# Fitting a nanobody to a restriction endonuclease

A binder at this site has to satisfy two kinds of chemistry at once. The target, a type II restriction endonuclease from Bacillaceae, offers helices bearing aromatic and aliphatic side chains, interspersed with charged groups and loops with exposed backbone. Covering the oily parts is generally rewarding, but any polar group buried along the way needs a partner to replace the water it loses.

Target sequence: MEEEIEYAVSQFDDFPATADMAEIARQIHHEVYKRKPFTPDLIILEWVKTEYSTFKALERHLYQEYLTEPFGEVEFLVEVSNTILNRRKSRAGKSLEHHVDYLFSSFNLPFSHPGRSEGNKKPDFLLPSNAAYADMSYPASDLIFLGSKTTCKDRWRQILNEANRIERKHLLTLQQGISPNQLNEMEDEKVTLVVPKPYHTLYPEQYRDRLWTVEKFIQFAVEKYKY

Starting nanobody: QVQLVESGGGLVQAGGSLRLSCAASGYTENIPLMGWFRQAPGKEREGVAAMPTDDNVVLYADSVKGRFTISRDKGKNTVYLQMDSLKPEDTATYYCAAFRKKGPRLRFKQWGQGTQVTVSS

Co-folded model of the target and the binder:
């Protein structure tokens, strides 16, 4: 793995777009793990992990000059650090949704990414499409909302005002554990969490039966749009 | 024109095994996903297993996890379903499905004729 990452990053003179970075990471993972089967839950974690490692290696490659020379001024160090931190923040929010887009395409799911709903709001994913959501003759029970948040803490409520035609909303998160109070609030607001299977044991035991796996979500969507 | 031909169905006792095969023939270019569905009498058709060509990702229904294994022969556009530890509840007509992409937007399915699997208690 490390050798494939180092070879790939040596080919770049700048940071690629977030979608391209995600694709590079998936290609590296595929080259290393040819013919090994993964569940959707495992592979999305693997892709996120590989992308993080690839991005860090690219950072080291592109910033090598700054790492090998003394900072002569405190303000210069602050400026470079802020640039690095801002890039990390802006790109971290995109990783999961790029991998989900690819995964949904791999299973031939119909979807819009980004979605478009009332008031020009942009849910991460609407299934089967923005056109179906806008068509009031299309049954609302056949629409699916999926939000994606790497960590959801108190920001999960943002999805409640997106896509009002859809009563029960799904939220994919990589959050490792959520308090019982927040889990009860999510259920009261008709939010179903989609959590990769390996993280289910990090949630309170009595709430685990409410959790969907990524695999279950995909199966649900495949069955609904089996045409 | 893609034709899907299922084989390997039959009658088996509970706890037994069967291996289903589905061969795609005709215009088989650009089949990114193949899978298995089943329909028991009086019930809706449900997904059993699916496998994309390129990503080593496999999808199983909860009811068959650990008992069924989907696999694919890339060279022959053939998908298999190894069914172990069969239960009477697995009794159904099993359908092969191919999900094809034609252009950037067009997605469609092709279905086989089905093969009957009957599991006696």
């Amino acid at each position: 793995m490390e050798e494939e990452i180092e070879y790939a990053v040596s080919q770049f003179d700048d940071f690629p777009a977030t979608a391209d970075m995600a694709e590079i990471a998936r290609q590296i993972h595929h080259e290393v793990y040819k013919r090994k089967p993964f569940t959707p839950d495992l592979i999305i974690l693997e892709w996120v992990k590989t992308e993080y490692s690839t991005f860090k290696a690219l950072e080291r490659h592109l910033y090598q000059e700054y790492l090998t020379e003394p900072f002569g001024e405190v303000e210069f160090l602050v400026e470079v650090s802020n640039t690095i931190l801002n890039r990390r923040k802006s790109r971290a929010g995109k990783s999961l949704e790029h991998h989900v887009d690819y995964l949904f395409s791999s299973f031939n799911l119909p979807f819009s990414h980004p979605g478009r709903s009332e008031g020009n709001k942009k849910p991460d994913f609407l299934l089967p499409s923005n056109a179906a959501y806008a068509d009031m003759s299309y049954p609302a029970s056949d629409l699916i909302f999926l939000g994606s948040k790497t960590t959801c803490k108190d920001r999960w409520r943002q999805i409640l005002n997106e896509a009002n035609r859809i009563e029960r909303k799904h939220l994919l998160t990589l959050q490792q554990g959520i308090s019982p109070n927040q889990l009860n609030e999510m259920e009261d607001e008709k939010v179903t969490l989609v959590v990769p299977k390996p993280y289910h044991t990090l949630y309170p035991e009595q709430y685990r039966d409410r959790l969907w796996t990524v695999e279950k979500f995909i199966q649900f969507a495949v069955e609904k749009y089996k045409y | 024109q893609v034709q899907l031909v299922e084989s390997g169905g039959g009658l088996v006792q509970a706890g037994g095994s069967l291996r289903l095969s589905c061969a795609a023939s005709g215009y088989t270019e650009n089949i990114p996903l193949m899978g298995w569905f089943r329909q028991a009498p009086g019930k809706e058709r449900e997904g059993v297993a699916a496998m994309p060509t390129d990503d080593n990702v496999v999808l199983y229904a909860d009811s068959v996890k650990g008992r069924f294994t989907i696999s694919r022969d890339k060279g022959k556009n053939t998908v298999y379903l190894q069914m172990d530890s069969l239960k009477p509840e697995d009794t159904a007509t099993y359908y092969c499905a191919a999900f094809r992409k034609k252009g950037p937007r067009l997605r469609f399915k092709q279905w086989g004729q089905g093969t009957q699997v009957t599991v006696s208690s």

Residues are numbered sequentially along each chain, not by an antibody scheme. All structures and binding effects here are computed, and it would take experiments to confirm them. Each variant is built on the reference, the best design up to that point, and compared with it.

## CDR3 and the loops of the target

Arginine in place of the binder's Lys101 is predicted to be harmless, ranking about level with the starting design. The lysine, in CDR3, has no stable contact with the target, while the arginine forms a hydrogen bond to the target's Asn108. A bond made by a flexible, probably exposed side chain may earn little in competition with water. The reference keeps its lysine.

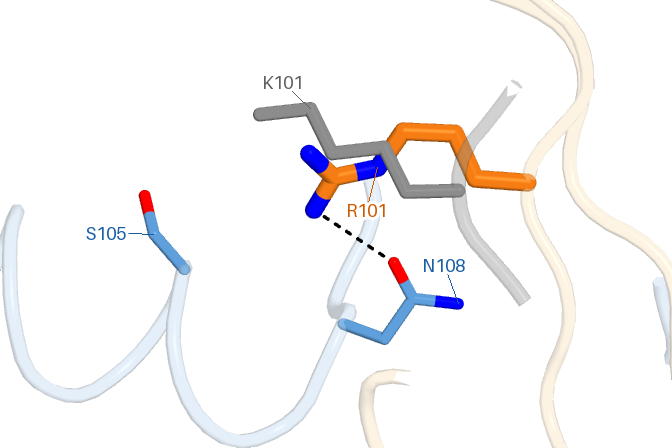
Arginine in place of Lys101 near the target's Ser105 and Asn108, with the old side chain gray, the new one orange and target residues blue. Each close-up shows one of several predicted models, with close polar atoms joined by dashes; the text counts only contacts that most of the models share.

With arginine in place of Asn56, in CDR2, the nanobody is a poorer predicted binder. The asparagine hydrogen-bonds to the backbone of the target's Tyr33 and Lys36 and rests against Lys36, while its own backbone pairs with that of the target's Phe38. The arginine variant cannot be placed reliably, so its contacts are unknown. A short amide plausibly fits this loop better than a long cation does.

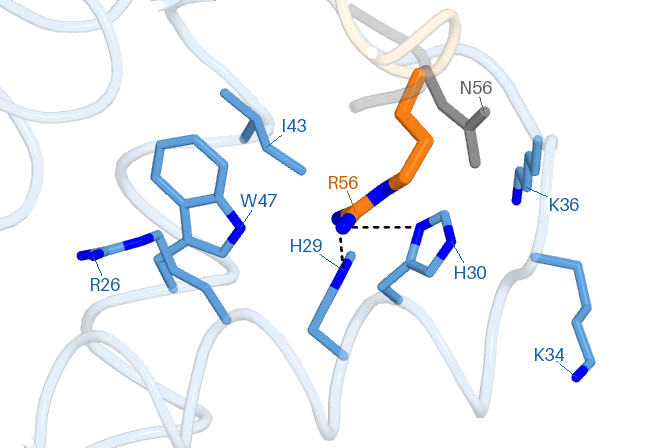
Arginine in place of Asn56, with target residues including His30, Lys34 and Lys36.

Tryptophan in place of Phe99, together with isoleucine in place of Arg107, underperforms badly in silico. Both original CDR3 residues lie against the target's Asn108, and the arginine also hydrogen-bonds to it. The model finds no convincing arrangement for the new pair. Either the larger ring or the branched, nonpolar replacement could be responsible, and this variant cannot separate them.

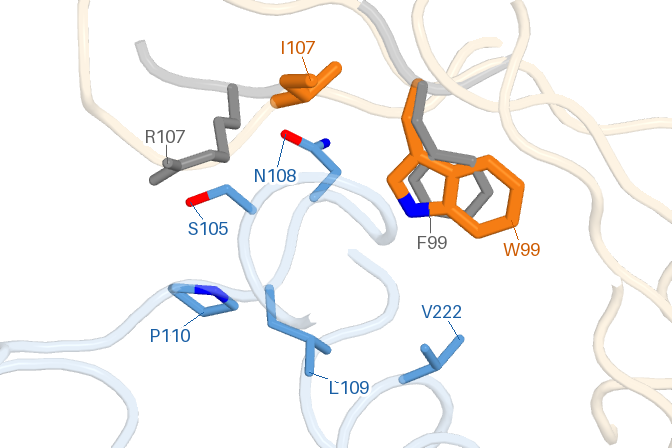
Tryptophan in place of Phe99 and isoleucine in place of Arg107, laid onto the reference pose beside the target's Asn108, Pro110 and Val222.

## CDR2, CDR1 and the surface around the target's Phe107

Arginine in place of the binder's Leu59 ranks far worse. This CDR2 leucine nestles among the target's Phe107, Glu215, Ile218 and Gln219, and without it the binding mode becomes uncertain. The glutamate might seem to invite a positive charge, but the leucine also covers an aromatic ring and an isoleucine, where a charged group would probably be costly to bury.

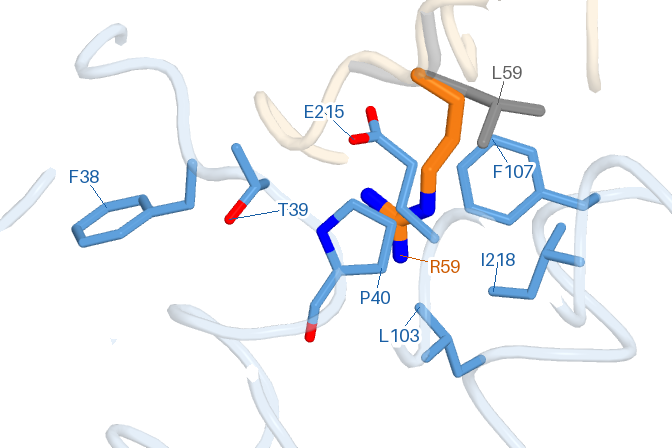
Arginine in place of Leu59, overlaid on the reference pose with the target's Phe107, Glu215 and Ile218.

Pairing methionine in place of Leu59 with glycine in place of Phe99 is computed to be strongly unfavorable. No dependable complex emerges. Methionine stays hydrophobic but gives up leucine's branched shape, while glycine removes the ring that lay against the target's Asn108 and may loosen CDR3. Neither mutation can be blamed individually.

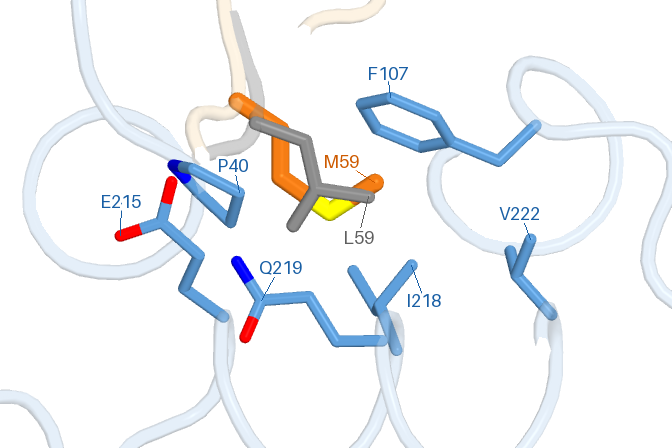
Methionine in place of Leu59, with the target's Phe107, Ile218, Gln219 and Val222.

Lysine in place of Leu59 gives a much poorer predicted binder. As with arginine, the nanobody has no well-defined position on the target. Lysine is slimmer, but it still brings a charge to the spot where leucine covers the target's Phe107 and Ile218, which suggests the same mismatch.

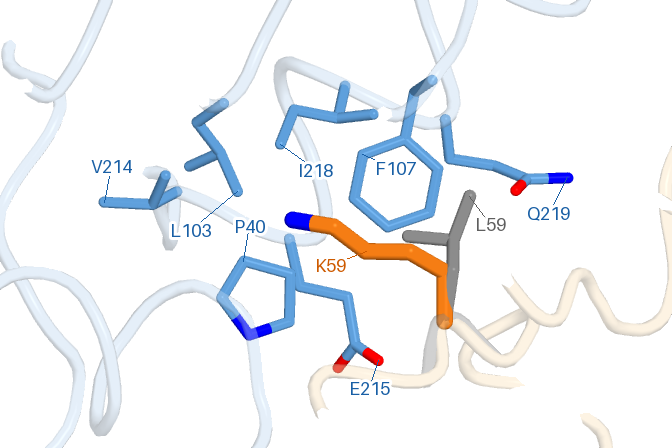
Lysine in place of Leu59, superimposed on the reference pose near the target's Phe107, Glu215 and Ile218.

Lysine in place of the binder's Asn56 is predicted to be very harmful. It leaves no trustworthy structure to inspect. Lysine lacks the compact amide that bonds to the backbone of the target's Tyr33 and Lys36, and it adds positive charge beside a loop already carrying Lys34, Arg35 and Lys36. Poor fit and repulsion are plausible explanations for both basic replacements.

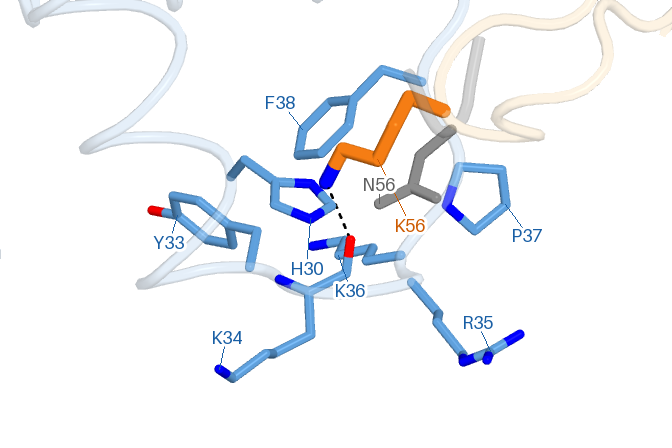
Lysine in place of Asn56, beside the target's loop from Tyr33 to Phe38.

Putting aspartate in place of Leu33, in CDR1, ranks far below the reference. The leucine touches the target's Phe107, whereas the aspartate variant fails to settle into a credible complex. A carboxylate is expensive to strip of water, and a phenyl ring would offer it little compensation.

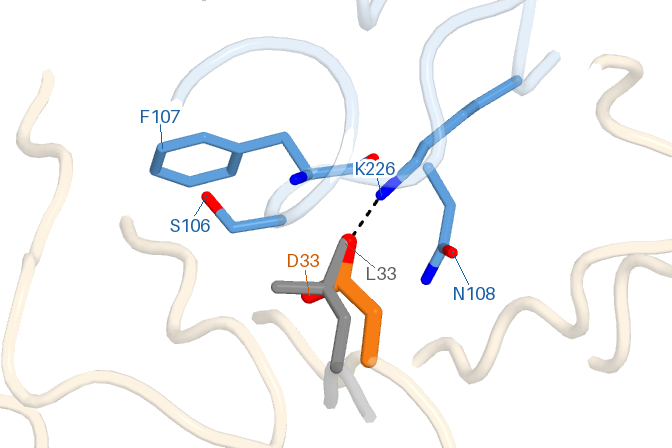
Aspartate in place of Leu33, with the target's Ser106, Phe107 and Asn108.

Phenylalanine in place of the binder's Leu59 underperforms by a wide margin in silico. Again the docking is too uncertain to read contacts from. This replacement is uncharged, so hydrophobicity alone appears insufficient: the space between the target's Phe107 and Ile218 may suit a branched leucine better than a broad, rigid ring. The starting design remains the reference.

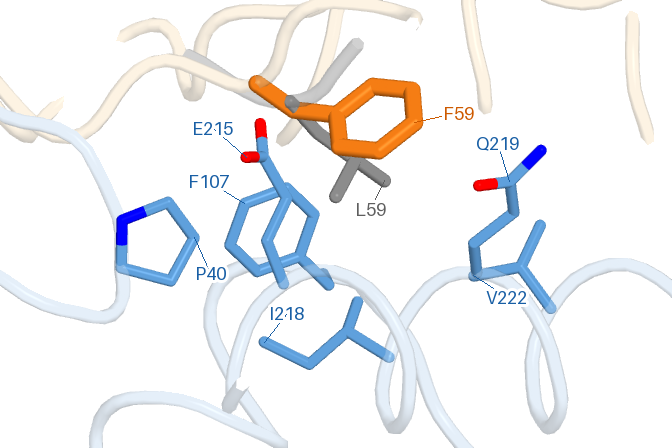
Phenylalanine in place of Leu59, among the target's Phe107, Glu215, Ile218 and Gln219.

## CDR2 beside the target's Tyr102

Isoleucine in place of the binder's Asp55 is predicted to be very helpful. The aspartate hydrogen-bonds to the target's Tyr102 and Ser106. Isoleucine gives up those bonds, sits against both residues and also reaches the target's Trp47. The likely lesson is that this aromatic patch rewards a fitting nonpolar surface more than a partly buried charge, even one with hydrogen-bond partners.

Nearby, the binder's Asp54 picks up a hydrogen bond to Tyr102. The backbone of the binder's Tyr60 gains one to the target's Gln219, while its Val58 and Phe99 lose contact with the target's Pro37 and Asn108, respectively. This variant becomes the reference.

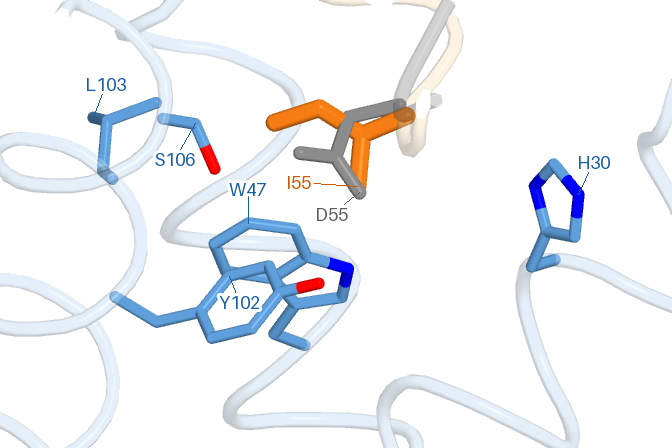
Isoleucine in place of Asp55, with the target's Trp47, Tyr102 and Ser106.

Methionine in place of Ile55, combined with tyrosine in place of Arg107, ranks worse. Methionine touches the same target residues as isoleucine: Trp47, Tyr102 and Ser106. The tyrosine stays against the target's Asn108 but lacks the arginine's hydrogen bond, and the binder's Asp54 loses its bond to Tyr102. With new contacts also appearing elsewhere, the structure does not single out a cause.

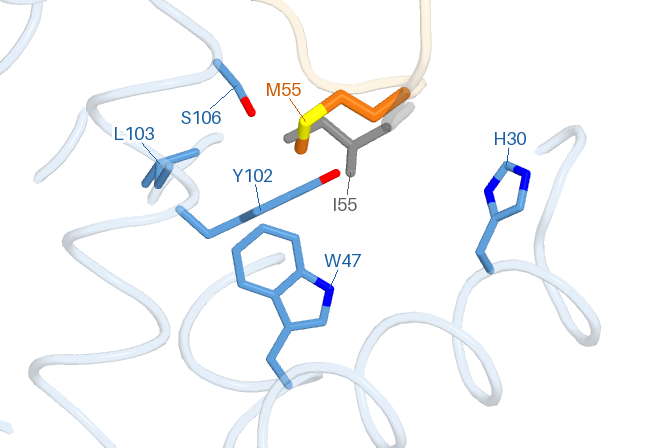
Methionine in place of Ile55, with the target's Trp47, Tyr102 and Ser106.

Leucine in place of Ile55 plus isoleucine in place of Val57 is computed to be unfavorable. Of the three target residues named above, the leucine retains only Tyr102. The enlarged residue 57 keeps the target's Pro40, Ile43 and Phe107 and adds Trp47 and Leu103. The binder's framework gains some contacts, but its Asp54 loses Tyr102, and its Leu59 and Tyr60 lose the target's Gln219. Small changes of shape may shift how the whole nanobody sits, though either mutation could be the cause. The reference keeps Ile55 and Val57.

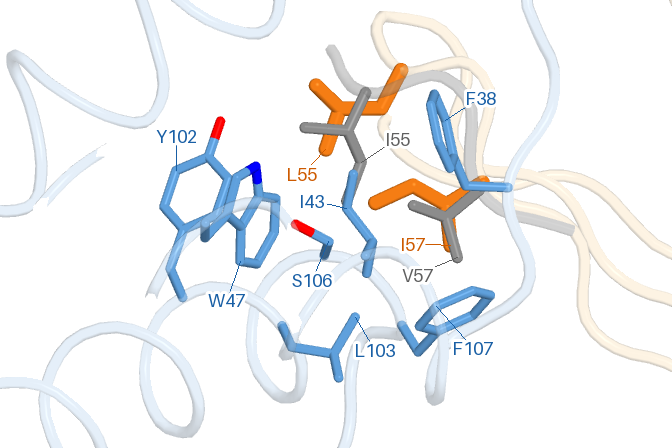
Leucine in place of Ile55 and isoleucine in place of Val57, with the target's Ile43, Trp47, Tyr102 and Phe107.

## CDR1 and CDR3 around the target's Asn108

Methionine in place of the binder's Arg107 makes essentially no difference to the ranking. It stays in contact with the target's Asn108 without hydrogen bonding, and the binder's Phe99 returns to that same residue. The arginine's charge and bond therefore seem dispensable when another long, flexible side chain takes over. The reference is unchanged.

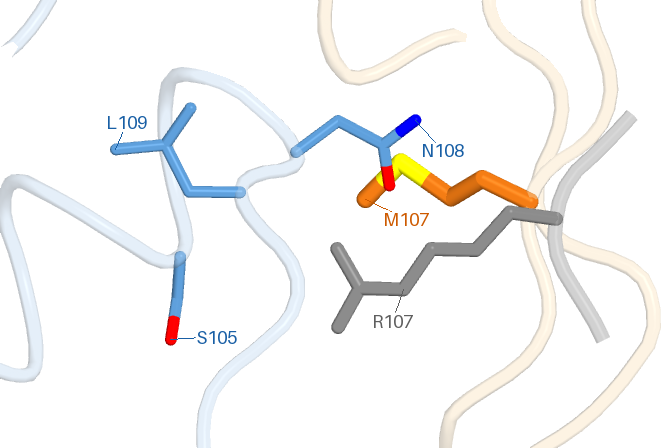
Methionine in place of Arg107, with the target's Ser105, Asn108 and Leu109.

A variant with glutamine in place of Leu33 and tryptophan in place of Asp54 is a poorer predicted binder. In the reference, Leu33 touches the target's Phe107 and Tyr227, but glutamine keeps only Phe107. Tryptophan forfeits the hydrogen bond to the target's Tyr102 and finds no lasting contact of its own, while the binder's Ile55 slips away from the target's Trp47. Added bulk seems to buy nothing here, although the cost cannot be divided between the mutations.

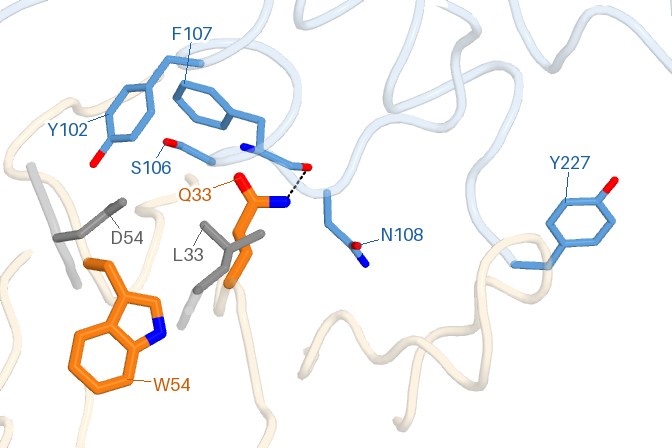
Glutamine in place of Leu33 and tryptophan in place of Asp54, with the target's Tyr102, Phe107 and Tyr227.

Asparagine in place of Pro32, in CDR1, outperforms the reference in silico. Proline only grazes the target's Ser106, whereas asparagine hydrogen-bonds to the target's Asn108. The binder's Arg107 also gains a bond to the backbone of Asn108. A short amide can both donate and accept, and it has less flexibility to lose than a long side chain, which may explain the benefit. The mutation is carried forward.

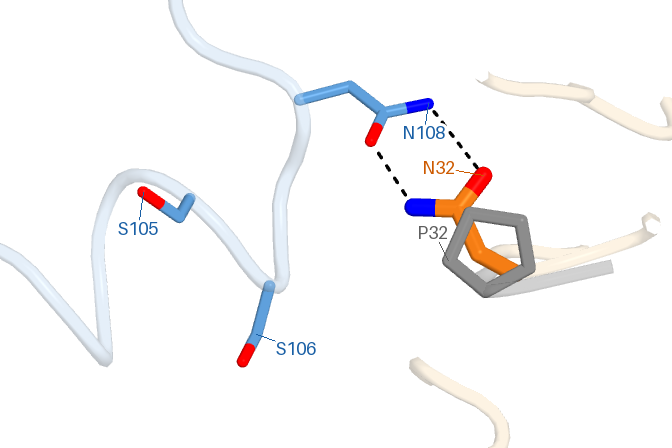
Asparagine in place of Pro32, with the target's Ser105, Ser106 and Asn108.

Alanine in place of Leu33, together with valine in place of Arg100, ranks far better. The leucine now touches the target's Phe107, Asn108 and Tyr227, while alanine merely brushes Ser106. Arg100 has no persistent contact, but with valine there, the backbone of this CDR3 position hydrogen-bonds to Asn108. The binder's Phe99 gains contact with the target's Asn108 and Val222, and its Asn56 bonds to the backbone of the target's Arg35.

Some hydrogen bonds disappear, including those from the binder's Asp54 to the target's Tyr102 and Ser106, and from its Arg107 to the Asn108 backbone. Smaller side chains may let the loops settle more closely, but the credit belongs to the pair. Both mutations are kept.

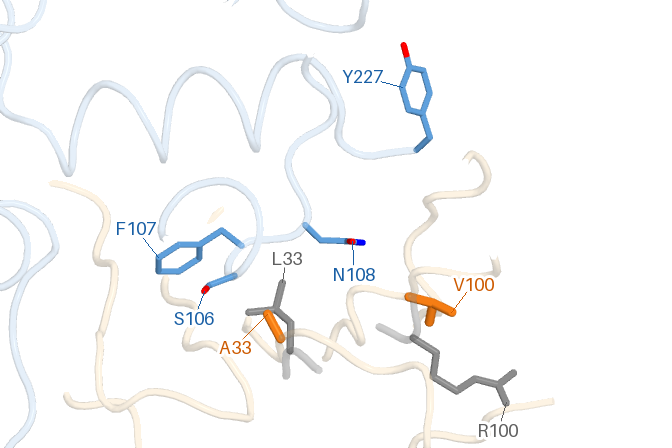
Alanine in place of Leu33 and valine in place of Arg100, with the target's Ser106, Phe107, Asn108 and Tyr227.

## The interface as a whole

The best design overall carries Asn32, Ala33, Ile55 and Val100. It is a far better predicted binder than the starting nanobody, and its interface is modelled with confidence.

Final nanobody: QVQLVESGGGLVQAGGSLRLSCAASGYTENINAMGWFRQAPGKEREGVAAMPTDINVVLYADSVKGRFTISRDKGKNTVYLQMDSLKPEDTATYYCAAFVKKGPRLRFKQWGQGTQVTVSS

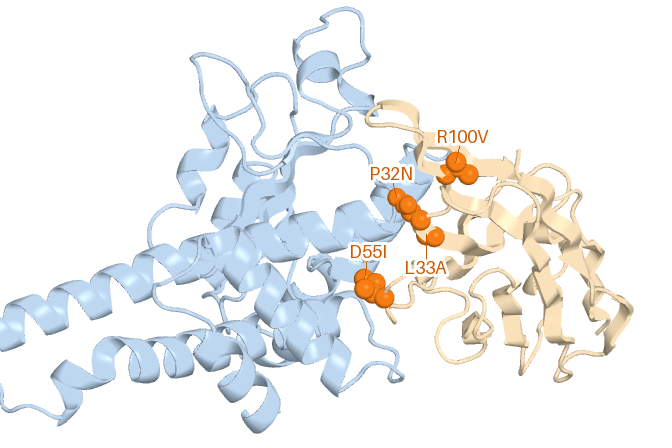
The final complex, with the target pale blue, the binder pale orange and the side chains that differ from the start as orange spheres.

The predictions favor a closely fitted, nonpolar CDR2. The binder's Ile55 covers the target's Trp47 and Tyr102, its Val57 meets Pro40, Ile43 and Phe107, and its Leu59 lies between Phe107 and Ile218. Shape appears to matter as well as oiliness, since no replacement for Leu59 holds up.

Around that core, the models favor compact polar groups and backbone bonds. The binder's Asn56 and Val58 engage the target's loop from Arg35 to Phe38, while its Asn32 and the backbone of Val100 bond to the target's Asn108, with Phe99 alongside. Small Ala33 is favored in combination with Val100. The framework also reaches the target, including a salt bridge from Lys65 to the target's Glu215, though mutations do not test its importance.

On the binder, the predictions argue against aspartate at 33 or 55, long basic side chains at 56 or 59, and phenylalanine at 59. Positions 101 and 107 tolerate arginine and methionine, respectively, without gain. An extra hydrogen bond is no guarantee of improvement here, and one can be worth giving up for a better nonpolar fit.